# Editing a minibinder against an anti-sigma factor antagonist

The target is an anti-sigma factor antagonist from Bacteroidaceae, possibly represented here by a single domain. Its site is largely helical, with a few adjoining loop residues, and faces helices 3 and 4 of a 94-residue minibinder. All structures and outcomes below are computed predictions, not experimental measurements.

Target sequence: MEIKIENTGDRIVVSLIGRLDTITVGELEQQVLPLLKAGTDMLFDCNGLEYISSSGLRLILLAHKKLSASEGRLALSNVAPSIKSIFDMTGFTSLLNFE

Starting binder sequence: PSPIEKLLEAIEAFEEGNPDEAIAEAIDEAKEALREPRDDEDEDEVIEAVLEVFELIYAQARRSGRPFFSPSQREALEEFQEAFQEFVMAGDDQ

Computed backbone of the complex, before any changes:
Amino acid sequence: MEIKIENTGDRIVVSLIGRLDTITVGELEQQVLPLLKAGTDMLFDCNGLEYISSSGLRLILLAHKKLSASEGRLALSNVAPSIKSIFDMTGFTSLLNFE
Amino acid sequence: PSPIEKLLEAIEAFEEGNPDEAIAEAIDEAKEALREPRDDEDEDEVIEAVLEVFELIYAQARRSGRPFFSPSQREALEEFQEAFQEFVMAGDDQ
């Protein structure tokens, strides 16, 4: 899995490439958690995301919860239909921000 | 009722539909995690256990290619989804 993080000044863009699973989630978590400061606008670009496990979903939900509670925002972009369906199953699609 | 109690009730209501053995085992683990004393790390374990239940439900529905659920099971699943959303979002208000 490849993780690319870019701060554009207005927004932190986290590009996810490959599989977000139990093996890879720890690296993403270590890079993302320090960036979840109050007021942060973060975008997960899922254009290259092929698979997500429960561990990956947990991290996304944690980031969404933390930013929403602190006047920030998490959004997801380029989410493939198969990945979107997993969010649908959890009931979180309406609460998450898809761009 | 607390978000924890609502989630336990919703899981138990869904379990009454006699889900597949793998789903039932994941439900048992999620219920066990929900009944333990908690700190922040224990809450994360609950979330991951419940998400695993949802992953297994999704995988079974996809493989069967047909509506897996009766109308009452779909209603229970919706309540389960809502209780989970409430549980996840409520934990930081404390």

Each trial edits the binder and is compared with the reference, the best design up to that point.

## Trial 1

Tyr58→His/Ala59→Asn alters helix 3, where Tyr58 packs against target Ser85, Ile86 and Met89, and Ala59 has no steady contact. The variant scores above the starting design and becomes the reference. His58 keeps that packing and adds a hydrogen bond to target Ser85, while Asn59 finds no steady partner. A ring with polar nitrogens plausibly suits this partly polar patch, though neither edit is isolated.

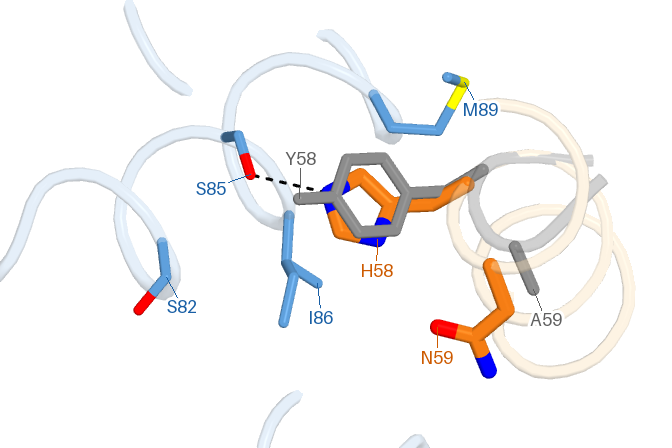
Tyr58→His/Ala59→Asn beside target Ser82, Ser85, Ile86 and Met89, with old side chains gray, new ones orange and target residues blue. Dashes in these pictures mark polar contacts in a single prediction; the text counts only contacts that most of the models share.

## Trial 2

Ile47→Asp/His58→Gln replaces the ring and a helix 3 residue resting on target Arg58. This pair scores far below the reference. The pose shifts: Asp47 hydrogen-bonds to target Ser54, and binder Glu48 loses its salt bridge to target Arg58. Gln58 still bonds to target Ser85 but leaves Ile86, suggesting that the hydrogen bond cannot make up for lost nonpolar packing.

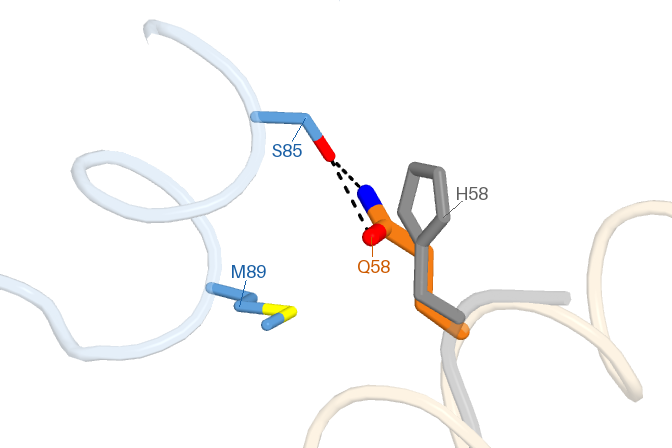
His58→Gln near target Ser85 and Met89, with the old binder superposed on the new pose.

## Trial 3

In Phe54→Tyr/Arg62→Asn/Met89→Phe, the original residues respectively pack on target Met89 and Thr90, graze target Ser82, and lie against target Lys65. The result falls far below the reference, and the binder cannot be placed reliably. Burying the tyrosine hydroxyl could be costly, but no contacts are available to identify the cause.

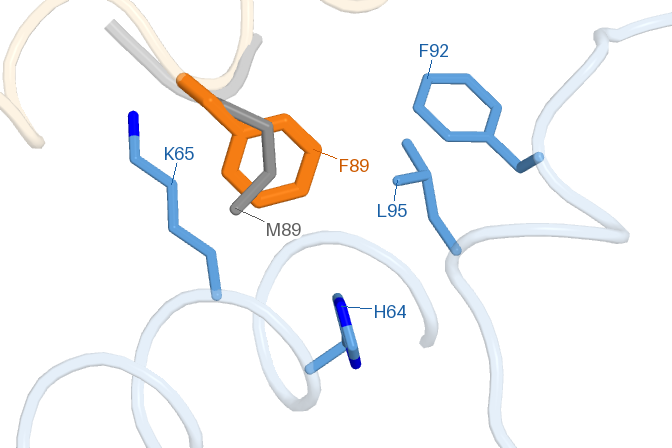
Met89→Phe with target His64, Lys65, Phe92 and Leu95.

## Trial 4

Glu52→Leu/Phe54→Met/Phe84→Ile changes a residue skimming target Ser54 and two aromatic rings: Phe54, on target Met89 and Thr90, and Phe84 of helix 4, on target Leu61 and Phe92. The design scores far below the reference. Leu52 stays marginal and Met54 keeps the old partners, but Ile84 and binder Leu51 both lose target Leu61. The smaller side chains probably fill this hydrophobic surface less well.

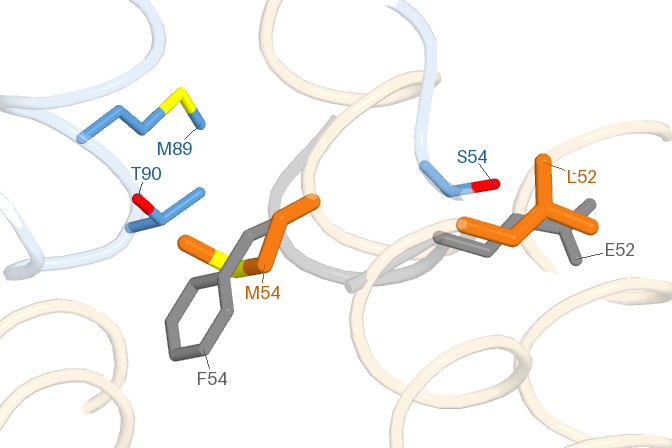
Phe54→Met/Glu52→Leu near target Ser54, Met89 and Thr90.

## Trial 5

Leu51→Gln/Phe54→Trp again alters Phe54, along with a central leucine that touches target Ser54, Leu57, Arg58, Leu61 and Thr90. Scoring far below the reference, the variant has no dependable binding pose. A buried amide or an oversized ring could each disturb the middle of the interface.

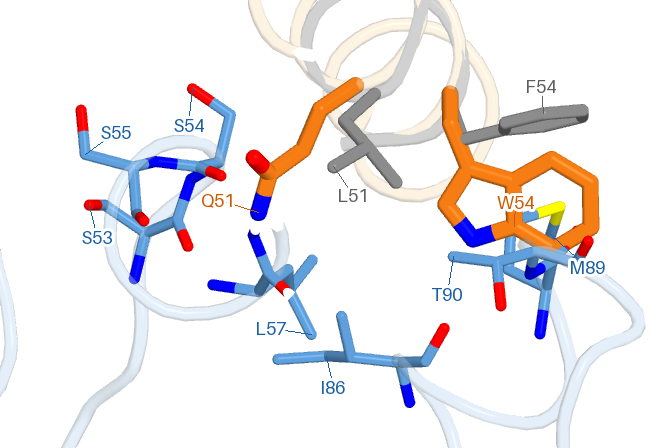
Leu51→Gln/Phe54→Trp overlaid on the earlier pose, near target Leu57, Arg58, Ile86, Met89 and Thr90.

## Trial 6

Ala61→Ile/Met89→Arg/Asp92→Leu involves a helix 3 alanine without steady contact and two helix 4 residues at target Lys65, which Met89 packs against and Asp92 only brushes. The combination scores above the reference and replaces it. Leu92 packs on target His64 and Lys65, Arg89 hydrogen-bonds to target Ser94 and lies on Leu95, and Ile61 grazes target Met89. Wider coverage by helix 4 may outweigh binder Glu48 losing its hydrogen bond to target Ser55.

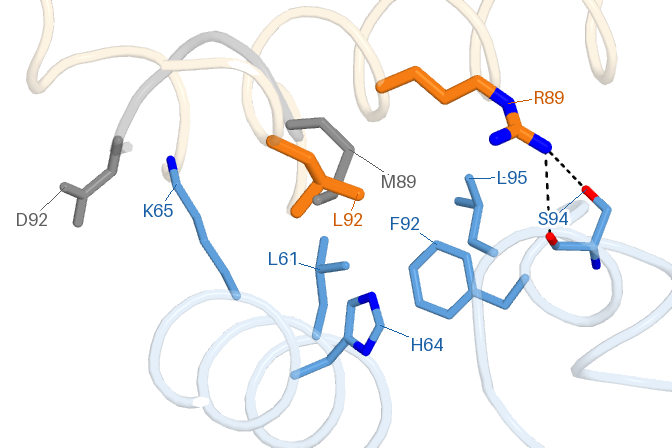
Met89→Arg/Asp92→Leu among target Leu61, His64, Lys65, Phe92, Ser94 and Leu95.

## Trial 7

The edits are Glu55→Asn/Asn59→Val/Gln85→His. In the current reference, Glu55 hydrogen-bonds to target Tyr51 and Ser54, Asn59 now also bonds to Tyr51, and Gln85 meets target Gly91 and Ser94. The variant lands far below the reference. His85 keeps a bond to target Ser94, although binder Arg89 loses its own. Asn55 makes only glancing contact and Val59 none that persists, so loss of the polar network around target Tyr51 is a likely cause.

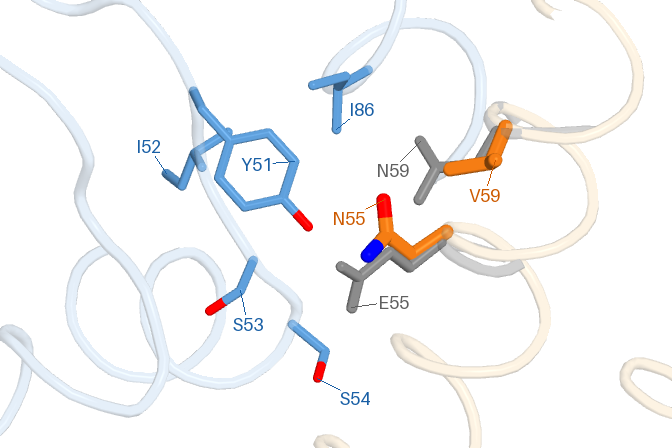
Glu55→Asn/Asn59→Val beside target Tyr51, Ile52, Ser53 and Ser54.

## Trial 8

Phe54→Leu/Phe84→Thr exchanges the ring on target Met89 and Thr90 and the ring on target Phe92. Together the edits score below the reference. Leu54 retains its neighbours, whereas Thr84 leaves target Phe92 and scarcely reaches Thr90. Threonine is probably too small and polar to cover an aromatic partner, though the leucine may contribute too.

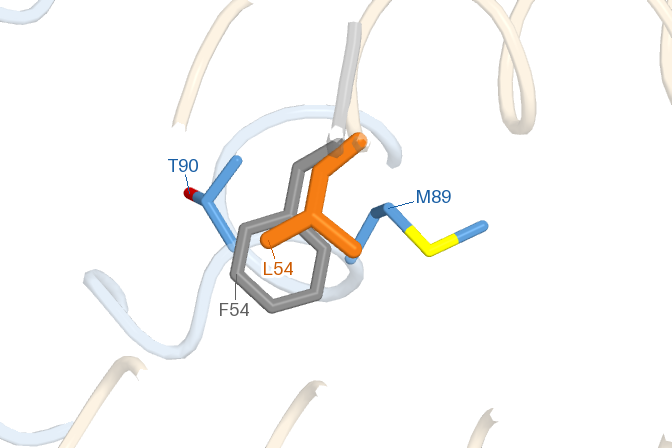
Phe54→Leu against target Met89 and Thr90.

## Trial 9

Glu48→Gln/Ser64→Asp/Gln81→Arg spans both interface helices. Glu48 rests on target Arg58, Ser64 has no steady contact, and Gln81 packs on target Met89 and bonds to its backbone. This design scores above the reference and is carried forward. Gln48 hydrogen-bonds to target Ser54 and Arg58, Arg81 lies along target Met89, Thr90 and Gly91, and Asp64 remains unengaged. An amide that both donates and accepts hydrogen bonds, and a longer side chain at 81, may offset binder Arg89 releasing target Ser94.

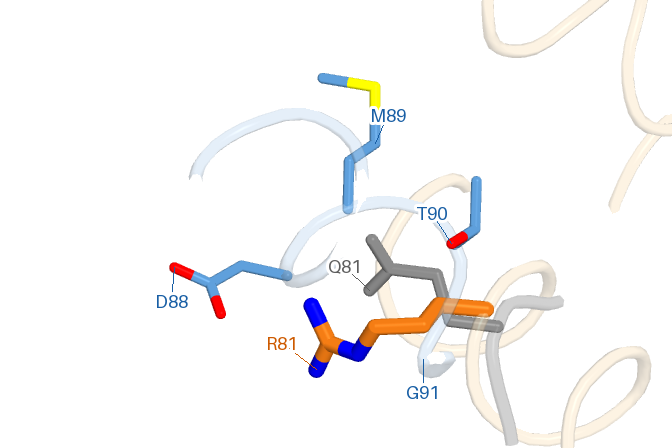
Gln81→Arg alongside target Asp88, Met89, Thr90 and Gly91.

## Trial 10

Gln48→Glu/Glu52→Ala/Glu55→Asp changes the residue bonded to target Ser54 and Arg58, a marginal neighbour of Ser54, and the glutamate bonded to target Tyr51 and Ser54. The design drops far below the reference. Glu48 forms a salt bridge with target Arg58 and Ala52 stays marginal, but Asp55 makes no hydrogen bonds, and binder Asn59 loses target Tyr51. Aspartate preserves the charge, so reach appears to matter at 55.

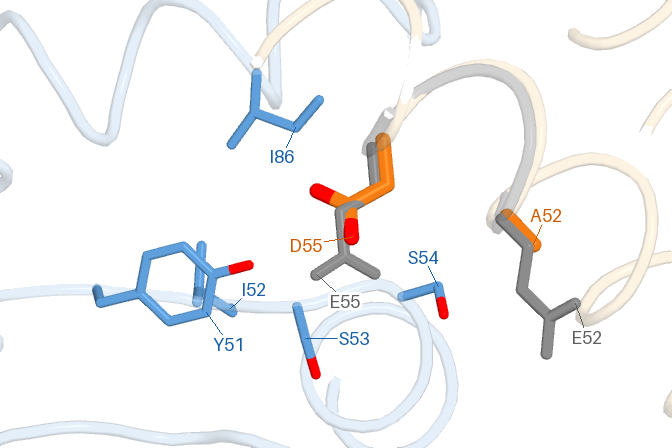
Glu55→Asp/Glu52→Ala near target Tyr51, Ile52, Ser53 and Ser54.

## Trial 11

His58→Ile/Asn59→Val/Gly91→Gln alters three hydrogen-bonding residues: His58 pairs with target Ser85, Asn59 with target Tyr51, and the Gly91 backbone with target Lys65. The outcome is a score below the reference. All of these bonds disappear, although Ile58 still packs on target Ile86 and Met89. Binder Arg62 takes over the bond to target Ser85, perhaps softening the loss.

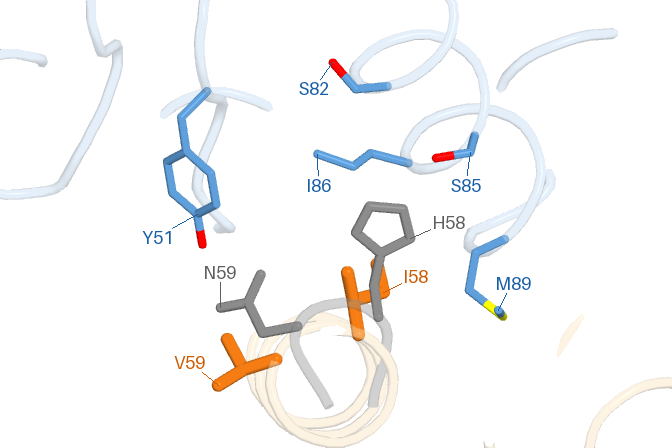
His58→Ile/Asn59→Val with target Tyr51, Ser85, Ile86 and Met89.

## Trial 12

Ile27→Ala/Phe54→Leu/Arg62→Gln combines a helix 2 residue lacking steady target contact, the ring on target Met89 and Thr90, and an arginine grazing target Ser82. The variant scores below the reference. Leu54 keeps the same partners and Gln62 brushes target Ser85, while binder Arg81 slips off target Thr90. The contacts explain little; thinner packing at 54 or a loosened binder core at 27 are both possible.

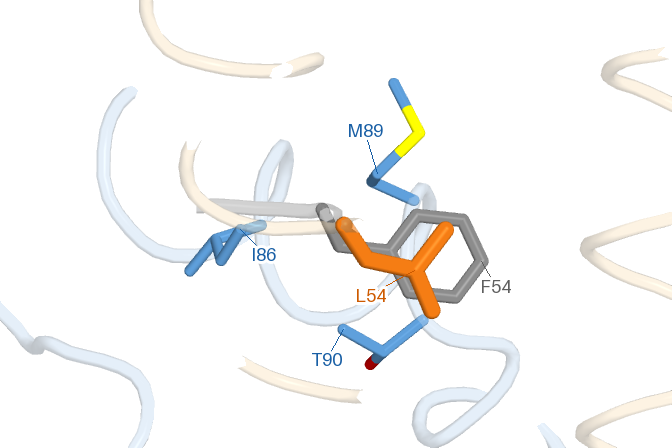
Phe54→Leu near target Ile86, Met89 and Thr90.

## Trial 13

Asp44→Lys/Val88→Ala replaces a helix 3 aspartate at the fringe of target Arg58 and a helix 4 valine packed on target Leu61 and Leu95. The pair comes in far below the reference. Ala88 touches target Phe92 instead of the leucines, and binder Ile47 also loses target Leu61. An underfilled hydrophobic patch is a likely cause, as is repulsion between Lys44 and the nearby target arginine.

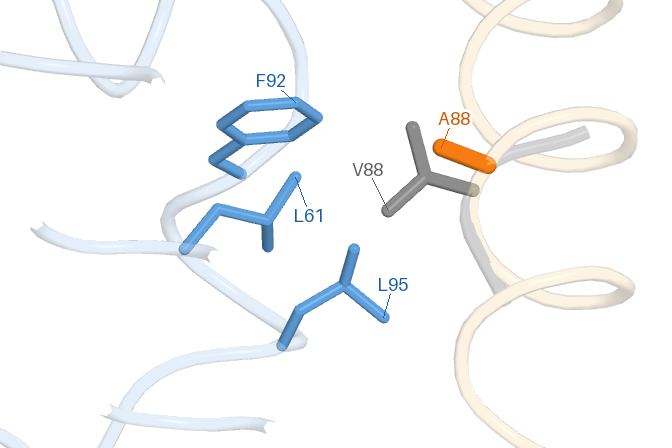
Val88→Ala facing target Leu61, Phe92 and Leu95.

## Trial 14

In Ile47→Val/Phe54→Leu/Arg81→Glu, Ile47 starts on target Leu61, and Phe54 and Arg81 both start on target Met89 and Thr90. The score is far below that of the reference, and the pose becomes uncertain. Other variants with Leu54 keep a pose, which casts suspicion on the shorter Val47, a new negative charge near target Asp88, or the combination.

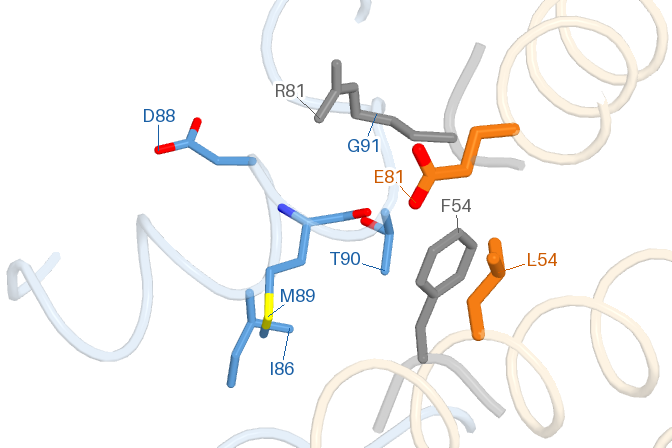
Arg81→Glu/Phe54→Leu near target Asp88, Met89, Thr90 and Gly91.

## Trial 15

Glu43→Asp/Arg62→Gln changes helix 3 residues that only skim target Lys65 and Ser82, respectively. The variant scores about level with the reference, which is retained. Asp43 has no steady contact, and Gln62 brushes target Ser82 and Ser85. Both positions seem tolerant, making Gln62 an unlikely cause of the drop in trial 12.

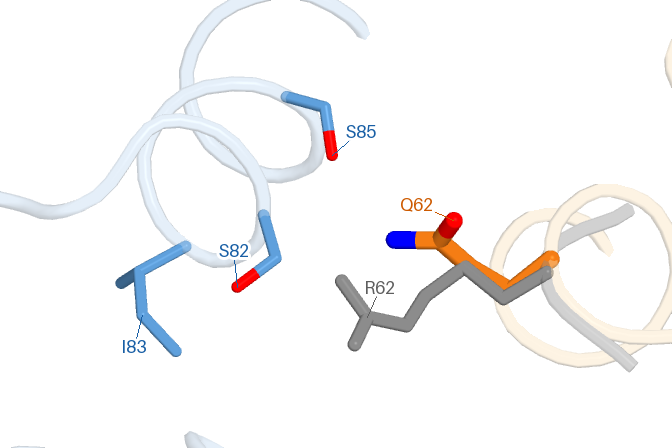
Arg62→Gln beside target Ser82, Ile83 and Ser85.

## Trial 16

Lys6→Arg/Leu34→Ile alters helices 1 and 2, where neither residue has a steady target contact. The score is essentially unchanged, and the reference stays. The new residues also remain off the interface, so these conservative edits probably leave it undisturbed.

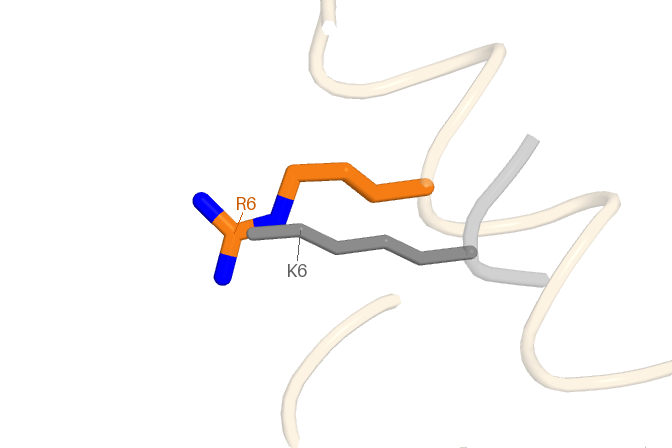
Lys6→Arg, with no target residue close enough to draw.

## Trial 17

Asp44→Trp/Glu55→Asn/Arg89→Lys involves the aspartate near target Arg58, the glutamate bonded to target Tyr51 and Ser54, and the arginine on target Leu95. This variant scores far below the reference. Trp44 gains packing on target Arg58, Leu61 and Leu62, and Lys89 stays on Leu95. However, Asn55 merely rests on target Ser54, and binder Gln48 and Asn59 lose their bonds to target Arg58 and Tyr51. The added packing apparently cannot replace these polar contacts.

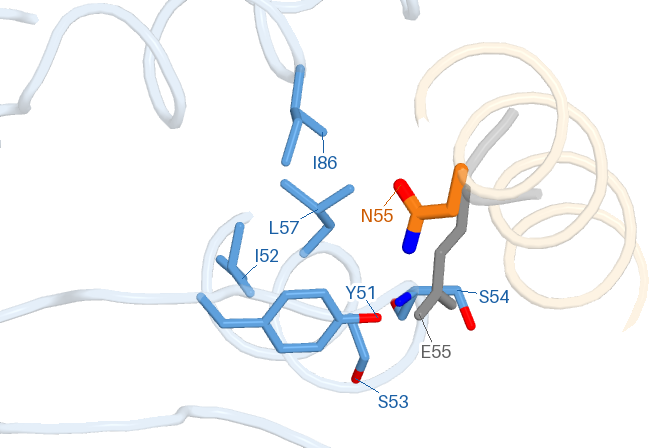
Glu55→Asn near target Tyr51, Ser53, Ser54 and Leu57.

## The final design and what the target favors

The best design is that of trial 9, which scores far above the start and has a confidently predicted interface. It carries Glu48→Gln/Tyr58→His/Ala59→Asn/Ala61→Ile/Ser64→Asp/Gln81→Arg/Met89→Arg/Asp92→Leu, accumulated over trials 1, 6 and 9.

Final binder sequence: PSPIEKLLEAIEAFEEGNPDEAIAEAIDEAKEALREPRDDEDEDEVIQAVLEVFELIHNQIRRDGRPFFSPSQREALEEFREAFQEFVRAGLDQ

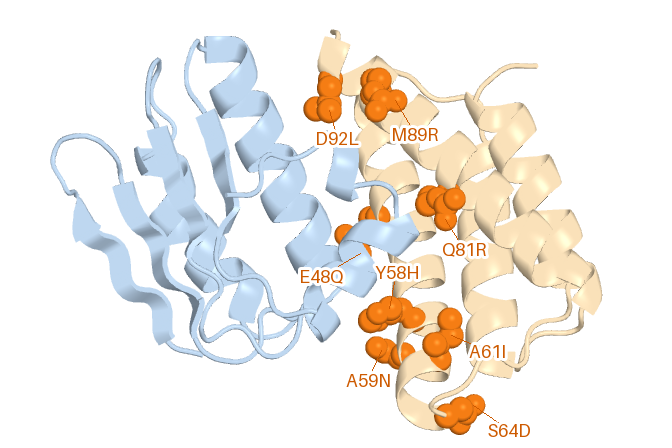
The final complex, with the target pale blue, the binder pale orange and side chains that differ from the start as orange spheres.

Because every trial combines edits, preferences at single positions are inferences. The predictions favor a well-filled hydrophobic centre: binder Leu51 among target Leu57, Thr90 and Phe92, aromatic rings at 54 and 84 over target Met89, Thr90 and Phe92, and branched Ile47 and Val88 on target Leu61.

Around this centre, they favor polar side chains with the right reach. Binder Glu55 bonds to target Tyr51 and Ser54, Asn59 to Tyr51, and Gln48 to Ser54 and Arg58, while His58 combines packing with a bond to target Ser85. Along helix 4, long Arg81, Gln85 and Arg89 cover the target from Met89 to Leu95, and nonpolar Leu92 rests on target His64 and Lys65.

The predictions disfavor shortening Glu55, replacing Phe54, shrinking the central hydrophobic residues or making them polar, and placing like charges near target Arg58 or Asp88. Binder positions 6, 34, 43 and 62 appear to tolerate modest changes with little effect on predicted binding.